Designing a nanobody against a bacterial DUF2442 protein

A tryptophan sits in a loop of this bacterial DUF2442 domain-containing protein, alongside a tyrosine and methionines from nearby helices. Next to this oily patch runs a loop rich in acidic residues, so a nanobody binder has two kinds of chemistry to deal with.

Target sequence: MFHEIYTVSDFEVVAPYTLRIRFNDDSVKRIDFWPMLRGELYGPLRDLDFFNQVRLDADAGTLVWPNEADFDPATLHDWDSVGEAMIAMANSWPEPHRHNDASTTQTDLHEQNAIY

Starting nanobody: DVQLVESGGGLVQPGGSLRLSCAASGFDFESFRAGWFRQAPGKEREFIGAISWFSDEAYYADSEQGRFTISRDNSKNTLYLQMNSLRPEDTAVYYCAKSRNVFTSFILPRSYLYWGQGTLVTVSS

This is the structural model for those sequences.
Amino acid sequence: MFHEIYTVSDFEVVAPYTLRIRFNDDSVKRIDFWPMLRGELYGPLRDLDFFNQVRLDADAGTLVWPNEADFDPATLHDWDSVGEAMIAMANSWPEPHRHNDASTTQTDLHEQNAIY
Amino acid sequence: DVQLVESGGGLVQPGGSLRLSCAASGFDFESFRAGWFRQAPGKEREFIGAISWFSDEAYYADSEQGRFTISRDNSKNTLYLQMNSLRPEDTAVYYCAKSRNVFTSFILPRSYLYWGQGTLVTVSS
Repeated sequence: MFHEIYTVSDFEVVAPYTLRIRFNDDSVKRIDFWPMLRGELYGPLRDLDFFNQVRLDADAGTLVWPNEADFDPATLHDWDSVGEAMIAMANSWPEPHRHNDASTTQTDLHEQNAIY
Repeated sequence: DVQLVESGGGLVQPGGSLRLSCAASGFDFESFRAGWFRQAPGKEREFIGAISWFSDEAYYADSEQGRFTISRDNSKNTLYLQMNSLRPEDTAVYYCAKSRNVFTSFILPRSYLYWGQGTLVTVSS
């Protein structure tokens, strides 16, 4: 392994879209992934059954989903300091590709009014 | 369309230097993580380094610290790899690549969606 400051050593699903993650330095982080599940790569993870197919990829030292989505383990380790910037960036991504009547669908009230 | 074209490879003697370039079109390096990889015969692609979109700082594989420098010129939309103190074991095809997403792991080839054709570097006397 040519560079390894942090690797994920273990994880546990502790709530919907929320993982408790252990790193090689024995630190533990609890991360709610929901706010960053945006865009083409991470948007599919909003399906909870798909999200729960997460596995530890020992070669990458991080968590991987069936569509090959993963996260930089250093980013997961430092989530408390970088997470807000990541969420802000994810909010700028286009929605997963929906080509049918995109203007009407993009203004769908339930997505804009759901939690916020 | 996204395209990446590497150039600057060639034959160089041990201890020499080369500067590789990667010209990009269809996207801006300001907005995406870009990385350099190499592949020696019979080996898998090996991560060299990547440039951060957050701080415009480069991250390097431990084995390459101090010899290689990644930079970019946003006005020319070009990524550079300056290689110094070259050794025969640096002989490989060198690739630049554009990330799938800036949040992914970035040390494995699967993290990159677009790749250049590669440029051959041969370090031999």

Every structure and binding effect here comes from computation, not experiment. Each design mutates the current lead, the best nanobody so far. Residues are numbered sequentially along each chain, not by an antibody scheme.

Problem: The nanobody's Tyr59 in CDR2 touches target His3. In CDR3, Phe103 meets target Tyr42, Met86, Met89 and Trp93, and Phe106 rests on target Asp72. What happens on mutating tyrosine 59 to arginine, phenylalanine 103 to tryptophan and phenylalanine 106 to valine?

Solution: Predicted binding is far weaker, and no reliable complex emerges. Tryptophan may be too bulky for the patch, but any of the mutations could be responsible.

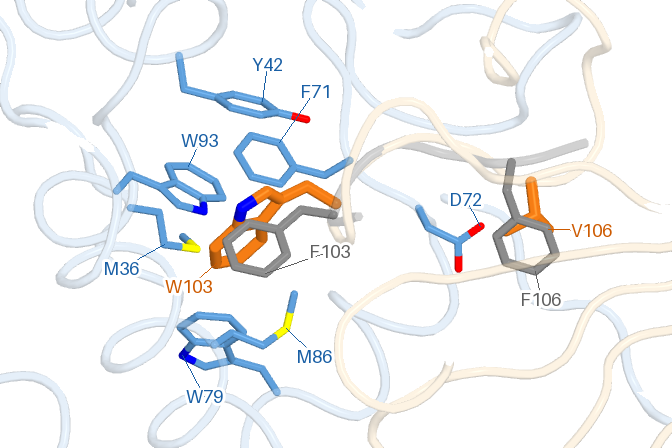
Phenylalanine 103 to tryptophan and phenylalanine 106 to valine, with old side chains gray, new ones orange, and target residues including Tyr42, Asp72 and Trp93 blue. The close-ups each come from a single predicted structure, whose polar contacts are dashed; the text follows the consensus of the predictions, so the two can differ.

Problem: What about phenylalanine 103 to lysine alone, replacing the ring that lies against the oily patch?

Solution: The model predicts much weaker binding and cannot place the nanobody with confidence. Burying a charge among aromatic rings and methionines is probably costly.

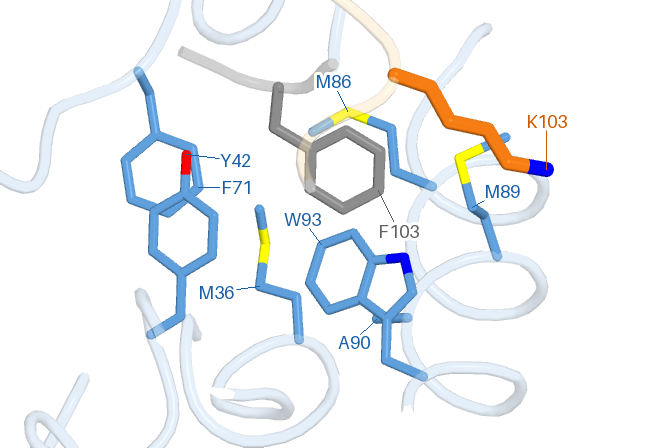
Phenylalanine 103 to lysine, overlaid on the earlier pose, with target Tyr42, Met86 and Trp93.

Problem: In CDR3, Thr104 grazes target Leu41, Tyr42 and Asp70 through Asp72. What does threonine 104 to leucine do?

Solution: Predicted binding is about the same, so the current lead stays. Leucine settles against target Leu41, Ala69 and Asp70, but binder Ser105 loses a hydrogen bond to that aspartate, perhaps cancelling the gain.

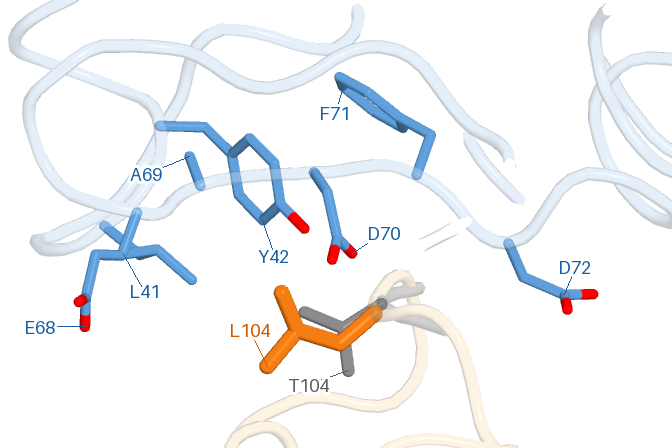
Threonine 104 to leucine, with target Leu41, Ala69 and Asp70.

Problem: Phe54 in CDR2 only brushes target Ala85. Does phenylalanine 54 to leucine matter?

Solution: Predicted binding hardly changes, and the mutation is dropped. Leucine finds no lasting contact, which suggests the ring contributes little here.

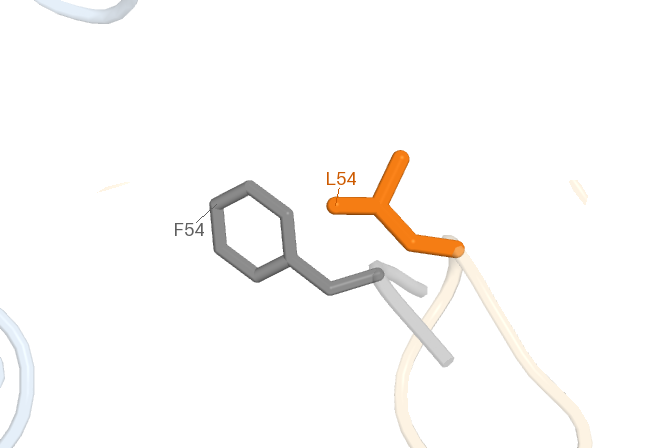
Phenylalanine 54 to leucine, with the old binder overlaid on the new pose and no target residue near enough to draw.

Problem: Arg110 in CDR3 forms salt bridges with target Asp57 and Asp70. How does arginine 110 to lysine fare?

Solution: Predicted binding is similar, and arginine stays. Lysine bridges only to target Asp57, while binder Trp53 gains a hydrogen bond to target Thr75, possibly compensating.

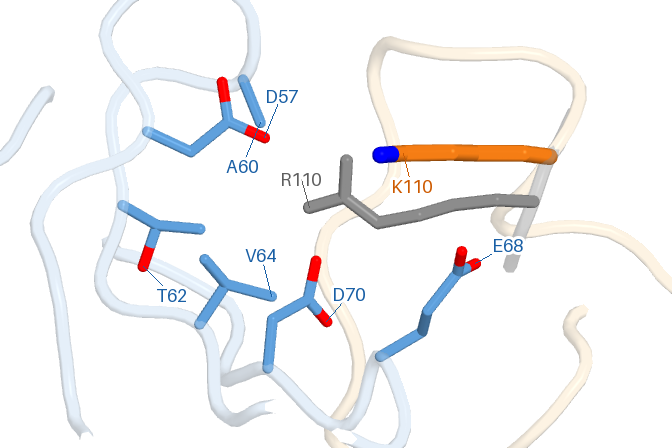
Arginine 110 to lysine, with target Asp57 and Asp70.

Problem: Arg100 in CDR3 lightly touches target Leu41, Asn67 and Glu68. What follows from reversing its charge, arginine 100 to aspartate?

Solution: Predicted binding is weaker. The nanobody shifts, the aspartate just grazes target Trp93, and binder Phe103 loses contact with target Met89 and Trp93. Arginine may help position the loop.

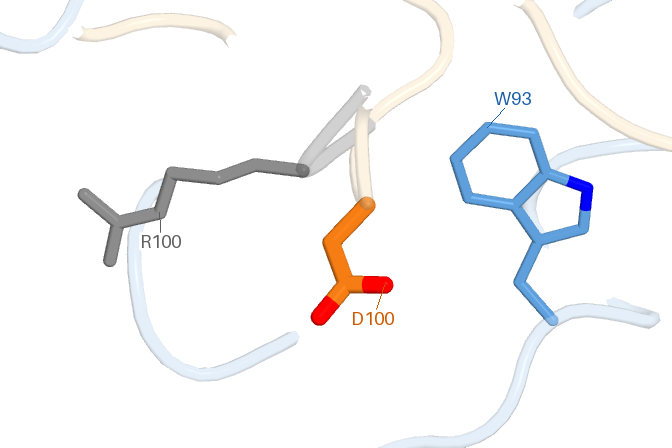
Arginine 100 to aspartate near target Trp93, with the old binder overlaid on the new pose.

Problem: Besides occupying the oily patch, binder Phe103 shares a backbone hydrogen bond with target Asp72. What does phenylalanine 103 to valine bring?

Solution: It brings weaker predicted binding. Valine keeps the hydrogen bond and touches target Met36, Tyr42, Phe71, Met86 and Trp93, but loses Met89. A small branched side chain probably fills the space less well.

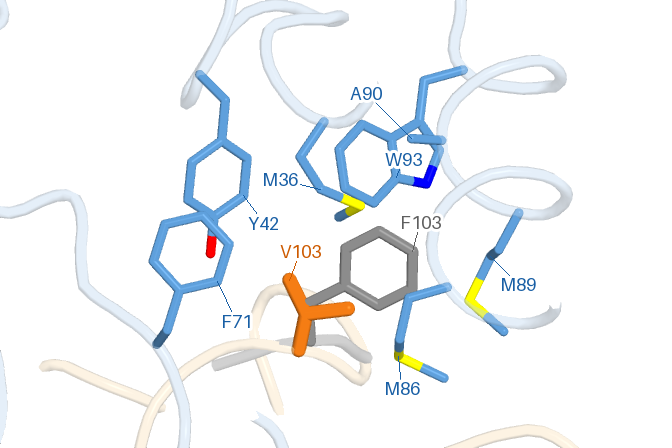
Phenylalanine 103 to valine, with target Tyr42, Met89 and Trp93.

Problem: Ser111 in CDR3 has no consistent target contact. What if we mutate serine 111 to asparagine?

Solution: Predicted binding is stronger, and this design becomes the current lead. The longer side chain hydrogen bonds to target Asp70. That apparently outweighs two losses: binder Ser105's side-chain bond to the same aspartate, and binder Arg110's salt bridge to target Asp57.

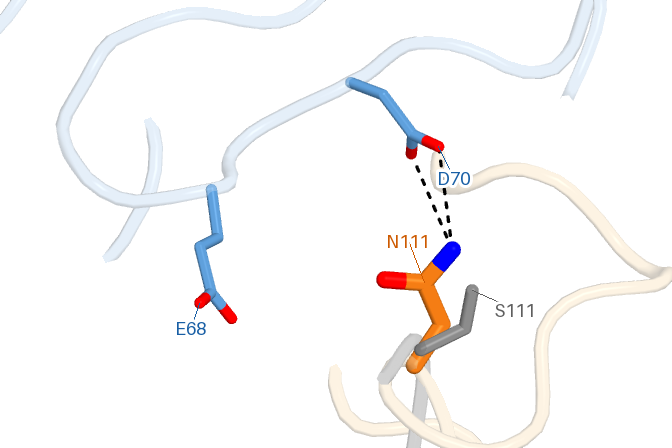
Serine 111 to asparagine, with target Glu68 and Asp70.

Problem: Binder Phe106 leans on target Asp72 and hydrogen bonds to it through the backbone. How does phenylalanine 106 to isoleucine compare?

Solution: Stronger predicted binding puts this mutation into the current lead. Isoleucine preserves both interactions and adds target Ile5, likely a good partner for its branched hydrocarbon.

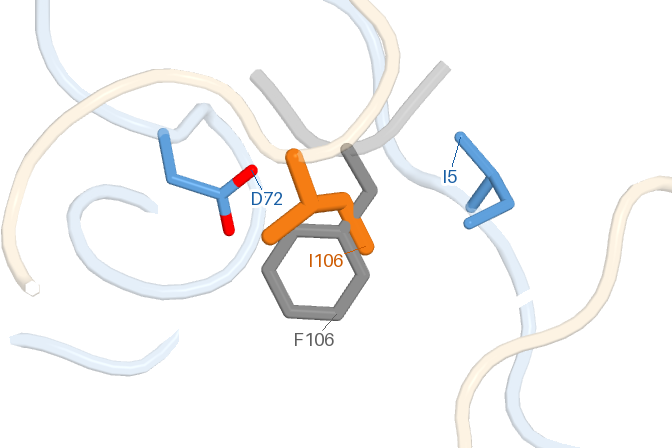
Phenylalanine 106 to isoleucine, with target Ile5 and Asp72.

Problem: In CDR3, Val102 brushes target Met89, Thr104 skims the acidic loop, and the Ser105 backbone bonds to target Asp70. What comes of valine 102 to leucine, threonine 104 to glycine and serine 105 to lysine?

Solution: Binding is predicted to be far weaker, with no trustworthy pose. Glycine might loosen the loop or lysine crowd it, but their effects cannot be separated from each other or from leucine's.

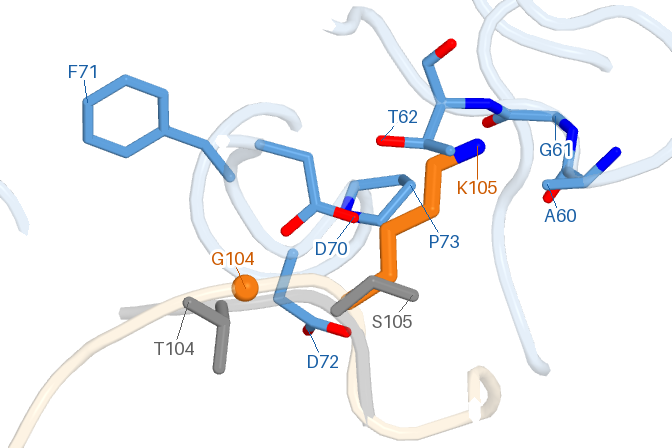
Serine 105 to lysine and threonine 104 to glycine, overlaid on the earlier pose, with target Asp70 and Asp72.

Problem: Binder Asn101 lies against target Trp93, while binder Phe54 and Tyr114 lack stable contacts. What about phenylalanine 54 to isoleucine, asparagine 101 to leucine and tyrosine 114 to serine?

Solution: Predicted binding is much weaker. Leucine sits against target Leu41 and Tyr42 instead, isoleucine grazes target Met86, and serine finds no partner. Losing the tryptophan contact may matter, though no single mutation can be blamed.

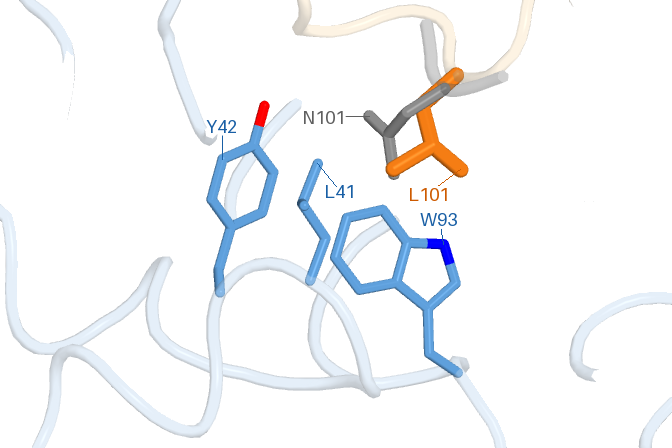
Asparagine 101 to leucine, with target Leu41, Tyr42 and Trp93.

Problem: Ala34 in CDR1 makes no lasting target contact, and binder Val102 and Thr104 only skim target Met89 and the acidic loop, respectively. What happens with alanine 34 to methionine, valine 102 to proline and threonine 104 to leucine?

Solution: Predicted binding is stronger, and all three enter the current lead. Proline presses on target Met89, leucine meets target Leu41, Ala69 and Asp70, and methionine stays off the interface. Binder Phe32 also gains target Tyr116. Leucine alone made little difference earlier, so proline may help by stiffening the loop, but the credit belongs to the set.

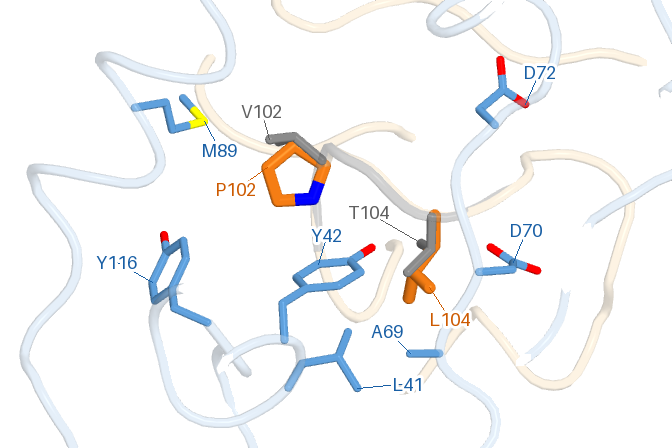
Threonine 104 to leucine and valine 102 to proline, with target Leu41, Ala69, Asp70 and Met89.

Problem: Binder Phe103 now touches target Tyr42, Phe71, Met86, Met89, Ala90 and Trp93. What does phenylalanine 103 to leucine do?

Solution: It weakens predicted binding. Leucine keeps the backbone bond and most neighbors, trading target Ala90 for Met36. The pocket seems to prefer a flat aromatic ring to oiliness alone.

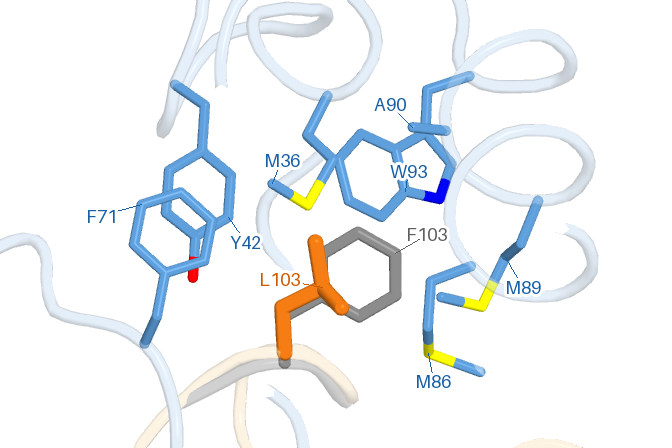
Phenylalanine 103 to leucine, with target Met36, Tyr42, Ala90 and Trp93.

Problem: Ala58 in CDR2 lightly contacts target Met1, Phe2 and His3. How does alanine 58 to valine fare?

Solution: Predicted binding comes out weaker. Valine brushes only target His3, and binder Leu104 loses target Ala69. The extra bulk may disturb how the nanobody sits.

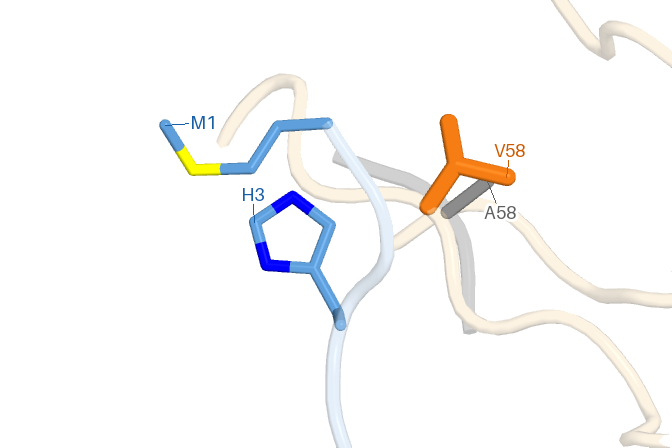
Alanine 58 to valine, with target Met1 and His3.

Problem: Binder Arg100 now grazes target Leu41, Ala114 and Ile115. What is the effect of arginine 100 to glycine?

Solution: Binding is predicted to be weaker. Glycine skims target Ala114 through Tyr116, and binder Leu104 slips off target Ala69. Like the aspartate result, this suggests arginine supports the loop's placement.

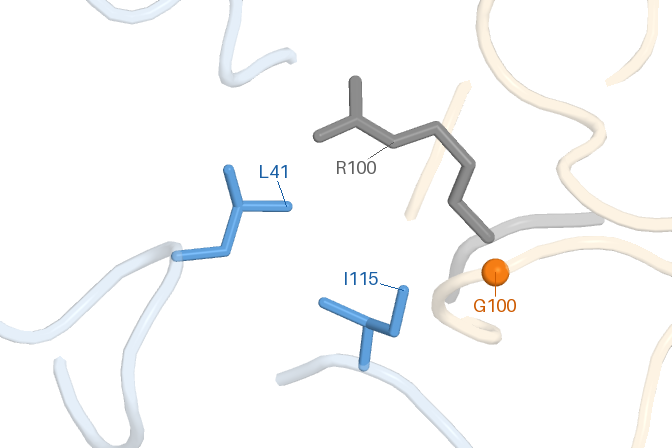
Arginine 100 to glycine, with target Leu41 and Ile115.

Problem: Phe32 in CDR1 rests against target Tyr116. What does an added hydroxyl, phenylalanine 32 to tyrosine, change?

Solution: Predicted binding holds level, and phenylalanine stays. The contact with target Tyr116 fades, perhaps offset by binder Gln65 and Pro102 reaching target Phe2 and Trp93, respectively.

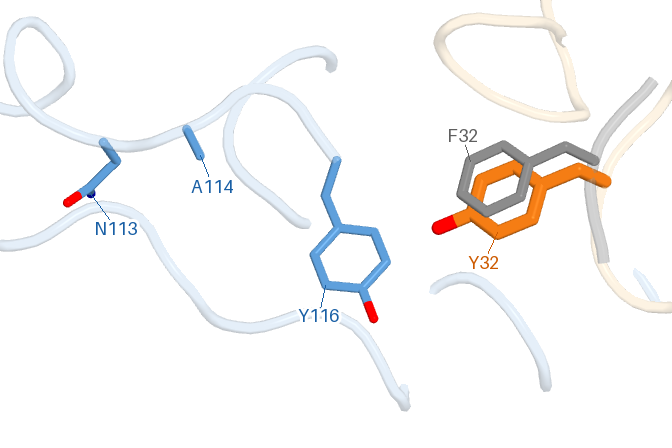
Phenylalanine 32 to tyrosine, with target Asn113, Ala114 and Tyr116.

Problem: On the nanobody, Ser31 has no regular partner, Phe54 now touches target Val82, and Ala58 skims the target's N-terminus. What about serine 31 to aspartate, phenylalanine 54 to leucine and alanine 58 to threonine?

Solution: Together they give weaker predicted binding. Neither aspartate nor leucine holds a contact, and threonine only brushes target Met1 and His3. Lost packing against target Val82, and elsewhere against Leu41, Ala69 and Tyr116, may explain the drop.

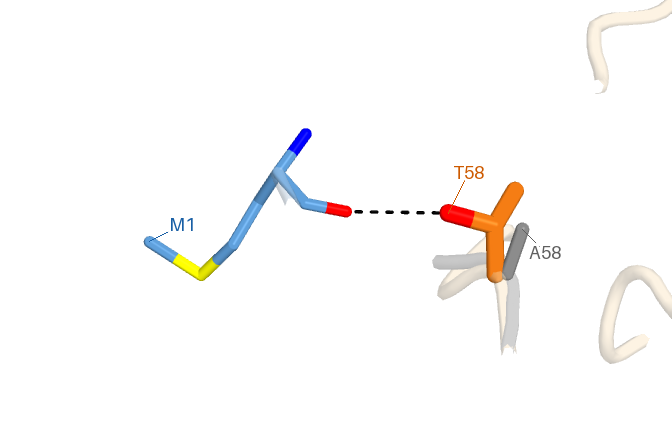
Alanine 58 to threonine, with target Met1.

Problem: What if phenylalanine 54 to leucine and alanine 58 to threonine, by the target's Val82 and N-terminus, accompany phenylalanine 103 to leucine in the pocket?

Solution: Predicted binding is weaker. Binder Leu54 merely grazes target Met86, Thr58 stays in light contact, and Leu103 misses target Ala90. The pocket mutation was unfavorable alone, so it could account for the result.

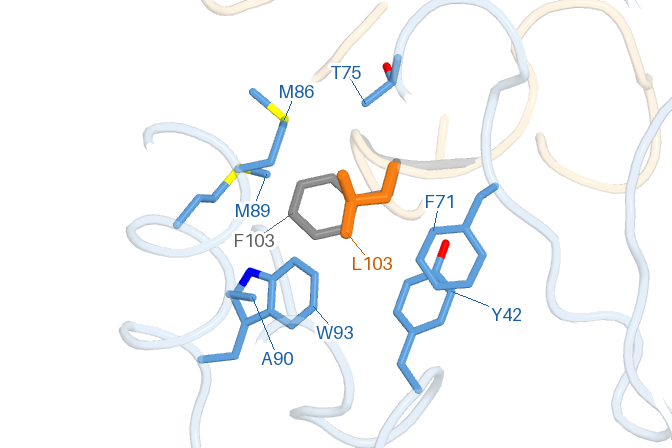
Phenylalanine 103 to leucine, with target Tyr42, Phe71, Met86 and Trp93.

The best design overall carries alanine 34 to methionine, valine 102 to proline, threonine 104 to leucine, phenylalanine 106 to isoleucine and serine 111 to asparagine. Its predicted binding is far stronger than the starting nanobody's, with moderate confidence in the modelled interface.

Final nanobody: DVQLVESGGGLVQPGGSLRLSCAASGFDFESFRMGWFRQAPGKEREFIGAISWFSDEAYYADSEQGRFTISRDNSKNTLYLQMNSLRPEDTAVYYCAKSRNPFLSIILPRNYLYWGQGTLVTVSS

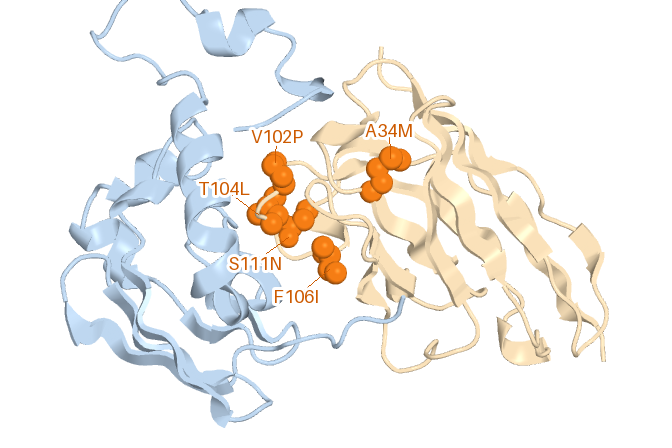
The final complex, with the target pale blue, the nanobody pale orange and its mutated side chains as orange spheres.

The predictions favor an interface carried by CDR3. At its center, phenylalanine at binder position 103 fills the pocket around target Tyr42 and Trp93, doing better than lysine, valine or leucine. The target's acidic loop suits hydrogen bonding, from the binder backbone at 103, 105 and 106 and from asparagine at 111. Isoleucine is preferred at 106, while proline at 102 and leucine at 104 add hydrophobic packing and are favored as a set with methionine at 34.

The predictions also favor keeping binder Arg100 and a small alanine at 58, however slight their contacts, and more tentatively Asn101. They argue against shrinking the side chain at 103, against replacing Arg100 with aspartate or glycine, and most sharply against putting lysine's charge into the oily pocket.